The binder covers a largely hydrophobic face of a putative esterase from Lactobacillaceae, formed by several β-strands and the helices and loops beside them. In the starting model, this 73-residue minibinder lays its second helix across the face and pairs its short strand with a target strand. All structures and changes in binding described here are computational predictions, not experimental observations.

Target sequence: MKNLKITTKCYDGGIGSMAVSHIEFYSEKLEMKTRVNVILPEHFDKDGQVLLLLHGLGDDENAWLEQTRIVSYASESNITIIMPRVDRSYYTTSVGGPKYFEYVSQEILQRCQEWFNIPNNEEQIFIAGISMGGFGALKVGLTNPKKFKQIFVMSAMPDILTNWRNNSERDE

Starting binder: MSDLFAFFVAVVFFRGDDDDEKDLRIALFLAQLEADYLIAKGYLTEEQREDVIEYFQDRFRQFLEEDERKKRS

Co-folded model of the target and the binder:
Amino acid sequence: MKNLKITTKCYDGGIGSMAVSHIEFYSEKLEMKTRVNVILPEHFDKDGQVLLLLHGLGDDENAWLEQTRIVSYASESNITIIMPRVDRSYYTTSVGGPKYFEYVSQEILQRCQEWFNIPNNEEQIFIAGISMGGFGALKVGLTNPKKFKQIFVMSAMPDILTNWRNNSERDE
Amino acid sequence: MSDLFAFFVAVVFFRGDDDDEKDLRIALFLAQLEADYLIAKGYLTEEQREDVIEYFQDRFRQFLEEDERKKRS
């Protein structure tokens, strides 16, 4: 495809090698160029798990790679991970605007399956997200109950985390 | 504390799966990711990491136990 660019870096994760692919492509649902990052095991396991992992508000497709040790954890678990960019969309389609809901629920998984021959067995596919991405994971998963084995919602409220060990109250 | 429970792990099982070991591995993976993320954002300290991960795993194990009881009834 003329608009497709894939840059892949391989990592030696100890138990097995992992590849991180940075993809720029034209999305038909969004009607624009966008980016997705995919973490792949070097030796694909047909029984392996696939995770569609959604970022929070103010983040992008790089947030999990930059702010966490996700590649190390993925190598230990032999997991394929798809991390799309949805900007501040809340995973919602606007009338006359980009179709972010359909992009995440339909297009990106389909495209990654074609690009990397990832399993399309719903018993192997999970969706998760944090904050805004947790809302997205719930919305996409509950609307598509036959596509995802499980939905994981990771949410945080900063004030509540500060009071986490002391019941819910914190003064400065 | 109750607000943290409400937001960290809401696992919705759409189809039954007899392999709890796979589910626990995913839950650990996600707990580690969330702890890293919260530390990077300044909501959690490194000293709190292991306690928070263990807490999330315990909540997930309790979820699996409650789900099994419901399937038997």

All substitutions are in the binder. Each design is compared with the parent sequence, the best found up to that point, and its substitutions are kept only if it improves on that parent.

## Design 1

A6R alters the first helix, F14G a loop and F29L the second helix. Binder Ala6 has no lasting contact, Phe14 grazes target Lys149, and Phe29 lies against target Leu51, Ile70, Tyr73, Ala74, Ile79 and Ile81. The prediction is a better binder, and this becomes the parent sequence.

Leu29 reaches only target Tyr73 and Ala74, while Arg6 and Gly14 contribute little directly. The binder repositions, however, and its strand slips by one residue, so that Val11 replaces Ala10 in pairing with target Val153. A smaller side chain at 29 and a flexible glycine may permit this better seating.

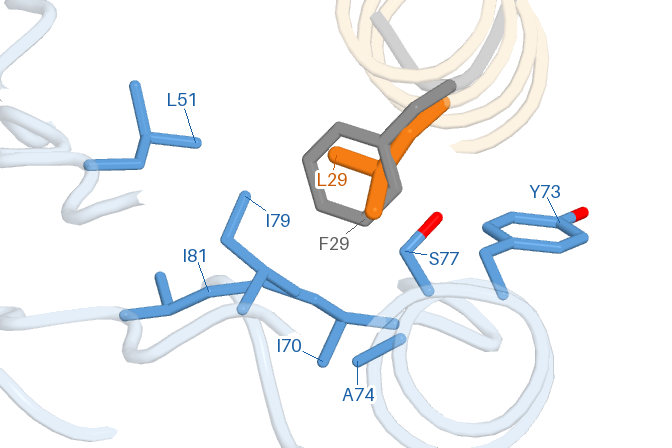
F29L near target Leu51, Ile70, Tyr73 and Ala74, with the old side chain gray, the new one orange and target residues blue. Only one of the repeated predictions is pictured each time, with dashes for its possible hydrogen bonds; the text counts only contacts that most of the models share.

## Design 2

Q32D and L33K change the second helix, where Gln32 rests on target Tyr73 and Leu33 sits among target Trp64, Thr68, Ile70 and Tyr73. The variant's predicted affinity is far lower than the parent's.

No reliable binding arrangement emerges. Burying a charged lysine among mostly nonpolar groups is a likely cause, although aspartate also favors helices less than glutamine does.

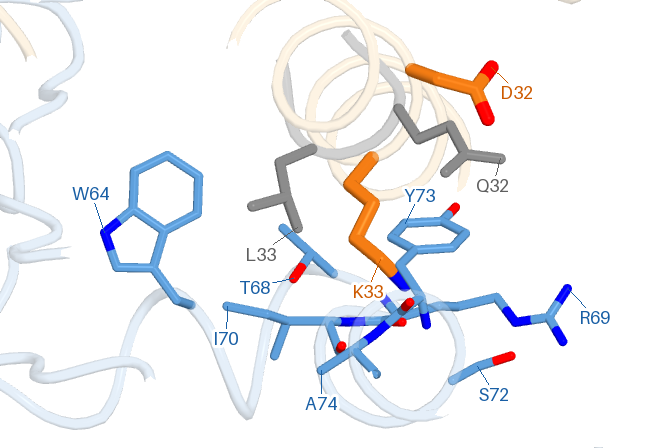
Q32D and L33K, overlaid on the parent's pose, near target Trp64, Thr68, Ile70 and Tyr73.

## Design 3

Y37L, L38E and K41R lie late in the second helix. Binder Tyr37 hydrogen-bonds to target Asp59 and contacts Trp64 and Ile130, Leu38 brushes target Ser155, and Lys41 forms a salt bridge with Asp59. Together the substitutions produce much looser predicted binding.

The binder cannot be placed with confidence. Leucine lacks tyrosine's reach and hydroxyl, and the new glutamate may repel target Asp59.

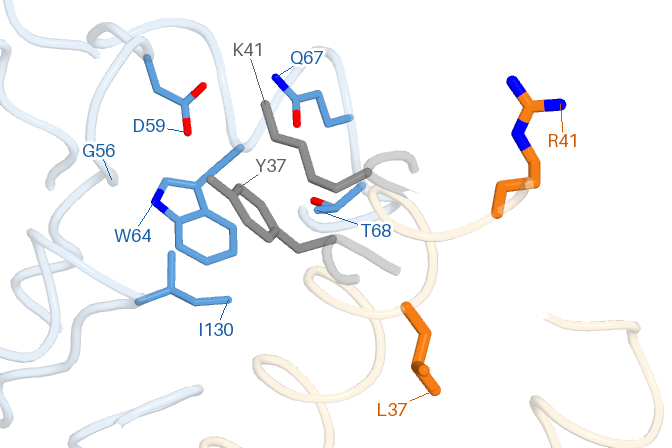
Y37L and K41R, overlaid on the parent's pose, near target Asp59, Trp64 and Ile130.

## Design 4

F13L, R15Q and R49L affect the strand, the following loop and the third helix. Binder Phe13 contacts target Leu138 and pairs with Ile151. Arg15 forms a salt bridge with target Glu123 and backbone hydrogen bonds with Lys149 and Gln150, while Arg49 grazes target Tyr73. The variant is expected to lose much of its affinity.

The binder moves, none of the new residues holds a contact, and pairing with target Val153 disappears. Losing both an aromatic anchor and a charge probably releases the strand.

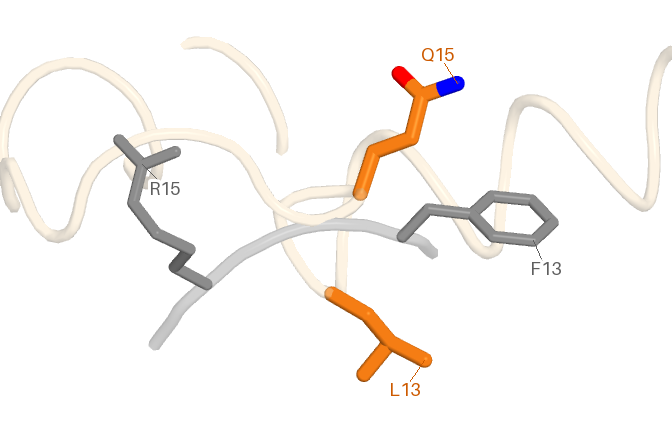
F13L and R15Q, with the parent binder overlaid on the new pose and no target residue near enough to draw.

## Design 5

V11S changes the strand, and D23A and E34F the second helix. Binder Val11 pairs with target Val153. Asp23 contacts target Phe126, Lys149 and Gln150, and Glu34 lies against target Met154 and hydrogen-bonds to Ser155. The model predicts a worse binder.

Ser11 preserves the pairing, but Ala23 only skims target Gln150. Phe34 reaches target Trp64, Gly129, Ile130 and Met154, yet this added packing apparently cannot repay the lost salt bridge at 23 and hydrogen bonds at both helix positions.

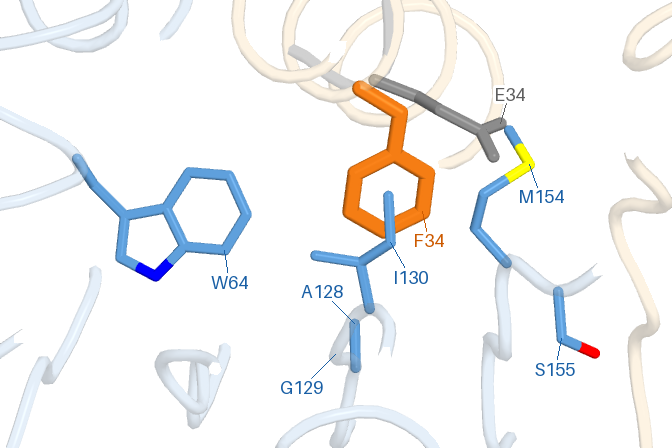
E34F near target Trp64, Ile130, Met154 and Ser155.

## Design 6

G16P alters a loop, and I26Y and L38F the second helix. Binder Gly16 and Leu38 graze target Gln150 and Ser155, respectively, while Ile26 nestles against target Gln49, Ile79, Phe126 and Phe152. Computed affinity is lower than the parent's.

Phe38 gains target Ile130 and Met157, but Tyr26 loses Phe152, and binder Lys22 loses its hydrogen bond to target Asp47. The rigid ring may fit poorly at 26, or Pro16, still scarcely in contact, may constrain the loop.

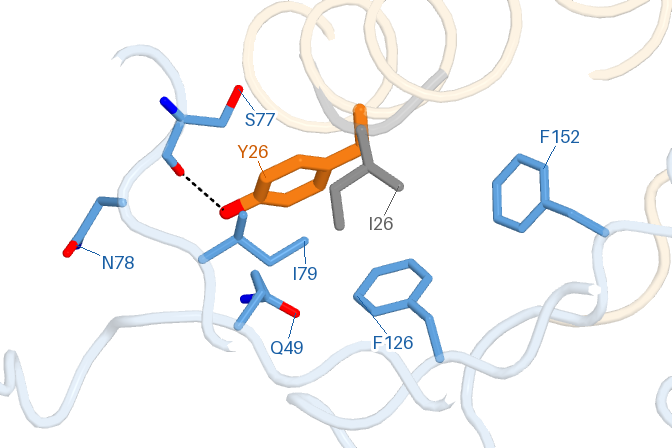
I26Y near target Gln49, Ile79, Phe126 and Phe152.

## Design 7

I26T, L30W and D36S span the second helix. Binder Ile26 and Leu30 share target Phe152, with Leu30 also meeting Ala128 and Met154. Asp36 hydrogen-bonds to target Tyr73 and the Arg69 backbone. Relative to the parent, these changes produce far looser modelled binding.

No dependable pose is found. Tryptophan may overfill its site, threonine offers less nonpolar surface, and serine may be too short to keep both hydrogen bonds.

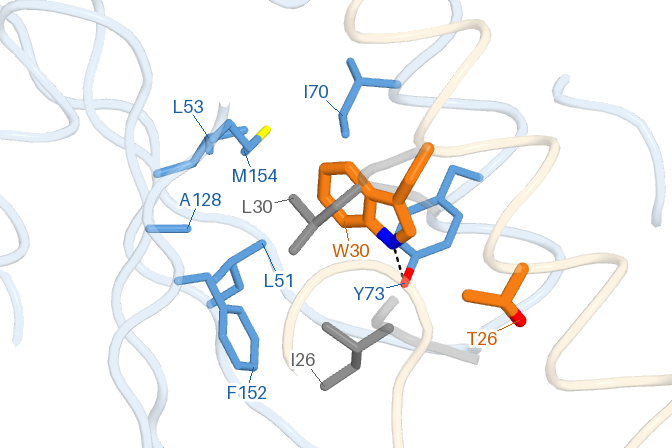
L30W and I26T, shown with target Leu51, Ala128, Phe152 and Met154.

## Design 8

F7Y changes the first helix, and V11I and F13Y the strand. Binder Phe7 contacts target Met157 and Pro158, Val11 pairs with target Val153, and Phe13 meets target Leu138 and Ile151. The variant is predicted to keep roughly the parent's affinity and is not carried forward.

Tyr7 only brushes target Ala156, whereas Ile11 and Tyr13 retain their predecessors' contacts. Preserving β-branching at 11 and a ring at 13 seems sufficient for the strand.

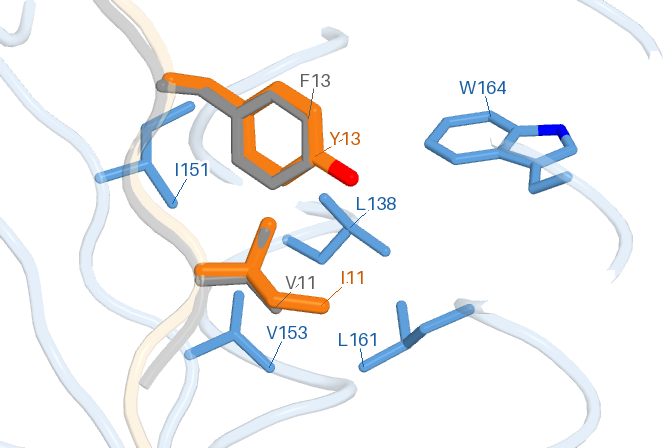
V11I and F13Y near target Leu138, Ile151 and Val153.

## Design 9

D17E lies in a loop, and L30F and K41H in the second helix. Binder Asp17 and Lys41 form salt bridges with target Lys149 and Asp59, respectively, and Leu30 contacts target Ala128, Phe152 and Met154. The prediction is a much worse binder.

Phe30 adds target Leu51, but both salt bridges vanish, as does that between binder Asp23 and target Lys149. Histidine is mostly uncharged, and the bulkier ring at 30 may displace the helix.

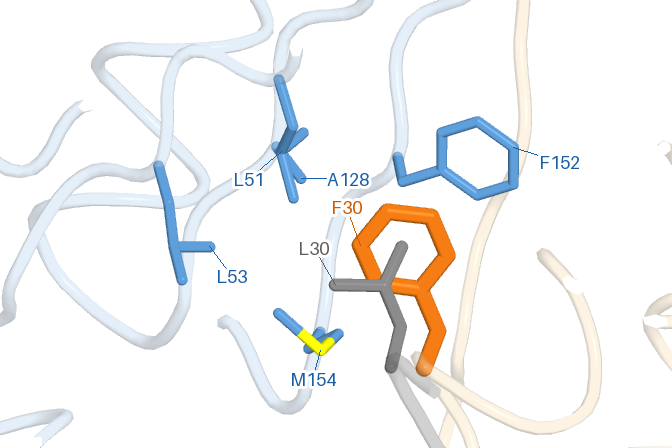
L30F near target Leu51, Ala128, Phe152 and Met154.

## Design 10

V11L changes the strand, and R49N and F56V the third helix. Binder Val11 pairs with target Val153, Arg49 grazes target Tyr73, and Phe56 covers target Phe152 and Met154. Modelled affinity falls far below the parent's.

Leu11 touches target Val153 without pairing, Asn49 skims target Arg69, and Val56 loses contact. Leucine favors strands less than valine does, and the shortened side chain at 56 probably leaves a hydrophobic gap.

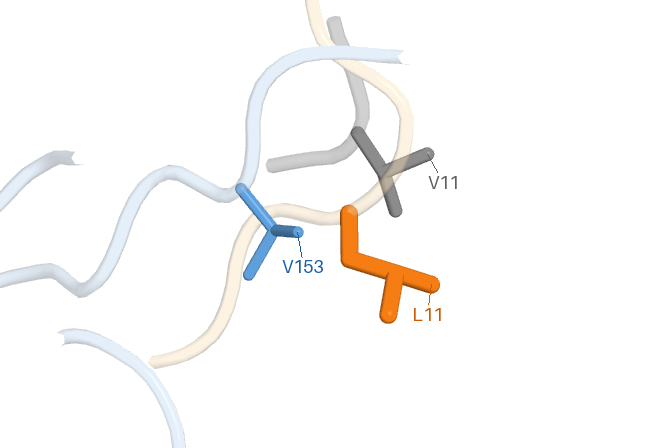
V11L beside target Val153.

## Design 11

F7Y, K22R and F60R each alter a different helix. Binder Phe7 contacts target Met157 and Pro158, Lys22 hydrogen-bonds to the target Asp47 backbone, and Phe60 lies against target Gln150 and Phe152. The combination produces looser predicted binding.

Arg22 keeps that hydrogen bond, Tyr7 makes only glancing contacts, and Arg60 has no lasting partner. The strand slips back, pairing binder Ala10 with target Val153. Because F7Y is tolerated in design 8, replacing the aromatic ring at 60 with a charge is the likelier cause.

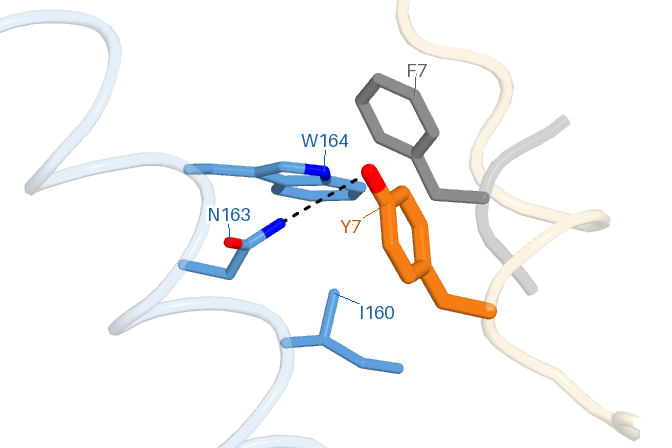
F7Y near target Ile160, Asn163 and Trp164, with the parent binder overlaid on the new pose.

## Design 12

F7Y is combined with Q32R in the second helix and K70A in the third. Binder Phe7 contacts target Met157 and Pro158, Gln32 rests on target Tyr73, and Lys70 has no persistent contact. The variant is expected to keep about the same affinity, so the parent stands.

Tyr7 makes backbone hydrogen bonds with target Ser155, Ala70 stays clear, and Arg32 retains target Tyr73 while adding a salt bridge with Glu76. Such a peripheral ion pair may gain little in competition with water.

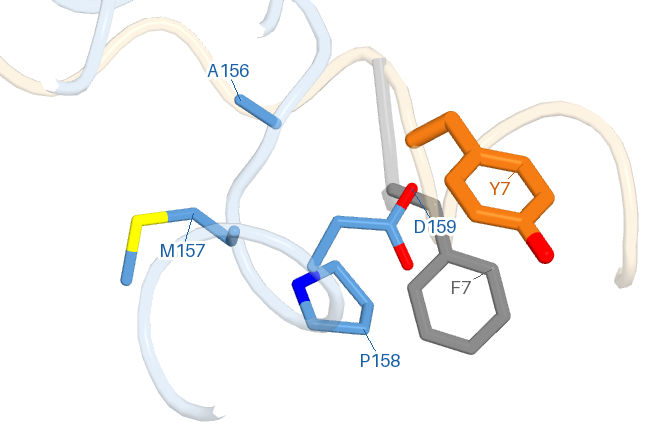
F7Y near target Ala156, Met157, Pro158 and Asp159.

## Design 13

V11F and V12M enlarge adjacent strand residues. Binder Val11 pairs with target Val153, and Val12 contacts target Phe152. The model predicts a worse binder.

Both interactions survive, and Phe11 adds packing against target Val153, but binder Phe56 loses target Phe152 and Asp23 loses target Phe126. The larger, non-β-branched side chains may disturb how the helices sit beside the strand.

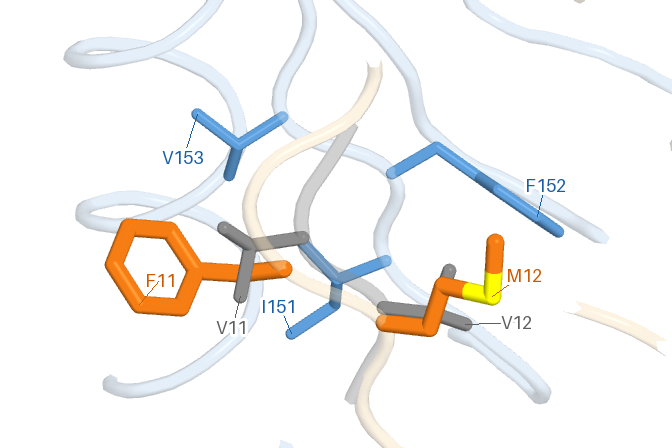
V11F and V12M near target Ile151, Phe152 and Val153.

## Design 14

R15Q and D36V neutralize a loop residue and a second-helix residue. Binder Arg15 engages target Glu123, Lys149 and Gln150, while Asp36 hydrogen-bonds to target Tyr73 and the Arg69 backbone. Predicted affinity is far lower than the parent's.

The model yields no trustworthy placement. Glutamine cannot form the salt bridge, and valine's side chain cannot accept hydrogen bonds, so two separate anchors are probably lost.

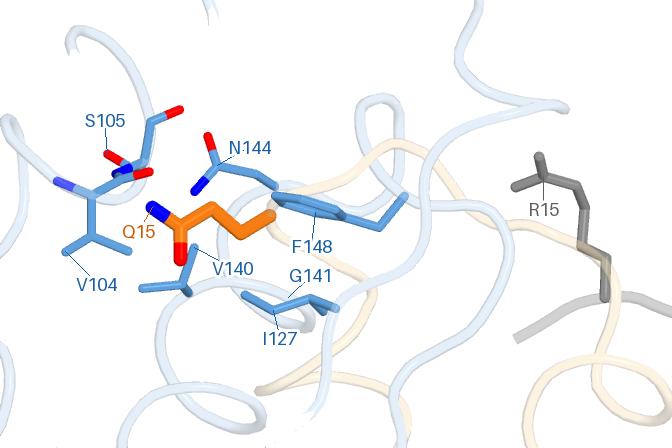
R15Q, overlaid on the parent's pose, shown with target Val140, Gly141, Asn144 and Phe148.

## Design 15

F7Y, F8A and R15V flank the strand. Binder Phe7 contacts target Met157 and Pro158, Phe8 pairs through its backbone with target Ser155, and Arg15 engages target Glu123, Lys149 and Gln150. These changes produce looser computed binding.

Tyr7 and Val15 hold no contacts, and Ala8 merely brushes target Ser155 and Ala156. The strand appears to loosen at both ends, consistent with the other designs lacking Arg15.

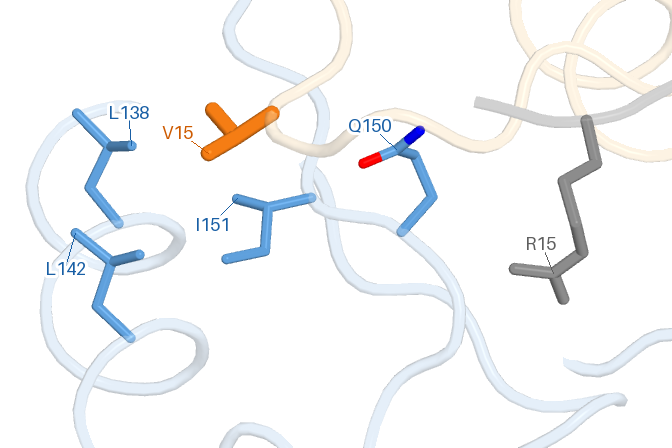
R15V near target Leu138, Leu142, Gln150 and Ile151, with the parent binder overlaid on the new pose.

## Design 16

I26M and A40Y lie in the second helix. Binder Ile26 contacts target Gln49, Ile79, Phe126 and Phe152, and Ala40 grazes target Gln67. The variant is predicted to gain affinity and becomes the parent sequence.

Met26 trades target Phe152 for Leu51, and Tyr40 lies against target Gln67. Binder Phe13 gains target Val153, although Tyr37 loses target Trp64 and its hydrogen bond to Asp59. Flexible, nonpolar methionine may fit where tyrosine and threonine do not, and the ring at 40 covers more surface, but neither substitution is tested alone.

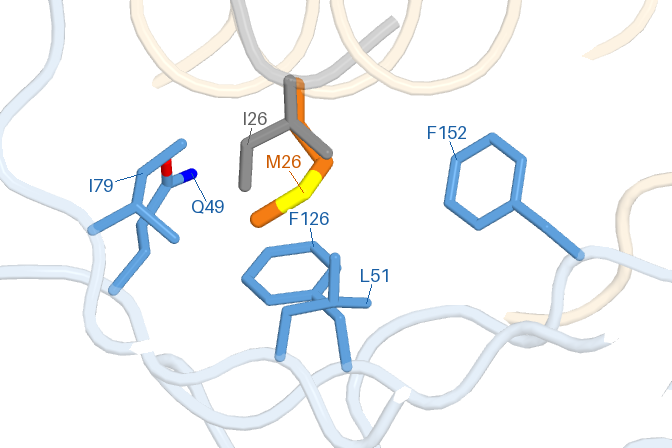
I26M near target Gln49, Leu51, Ile79, Phe126 and Phe152.

## What the predictions favor

Design 16 is the best overall. It carries A6R, F14G, I26M, F29L and A40Y, has a confidently modelled interface, and is predicted to bind far better than the starting binder.

Final binder: MSDLFRFFVAVVFGRGDDDDEKDLRMALLLAQLEADYLIYKGYLTEEQREDVIEYFQDRFRQFLEEDERKKRS

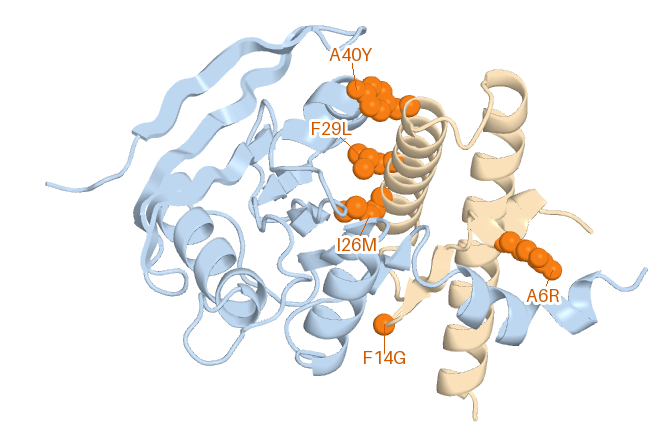
The final complex, with the target pale blue, the binder pale orange and side chains that differ from the start as orange spheres.

Because substitutions come in groups, preferences at single positions are inferences. The predictions favor a binder strand paired with target Ile151 and Val153, with valine or isoleucine at 11, an aromatic ring at 13 and arginine at 15 facing target Glu123. Along the second helix, they favor aliphatic side chains, namely Met26, Leu29, Leu30 and Leu33, with room for tyrosine at 37 and 40. Binder Phe56 and Phe60 complete the cover over target Phe152.

Around this core, the favored polar pairs join binder Asp23 to target Lys149 and Gln150, Glu34 to target Ser155, Asp36 to target Tyr73 and the Arg69 backbone, and Lys41 to target Asp59. The predictions disfavor charge at binder positions 33 and 60, rings at 26 and 30, a small side chain at 56, and trading these polar anchors for extra hydrophobic contact.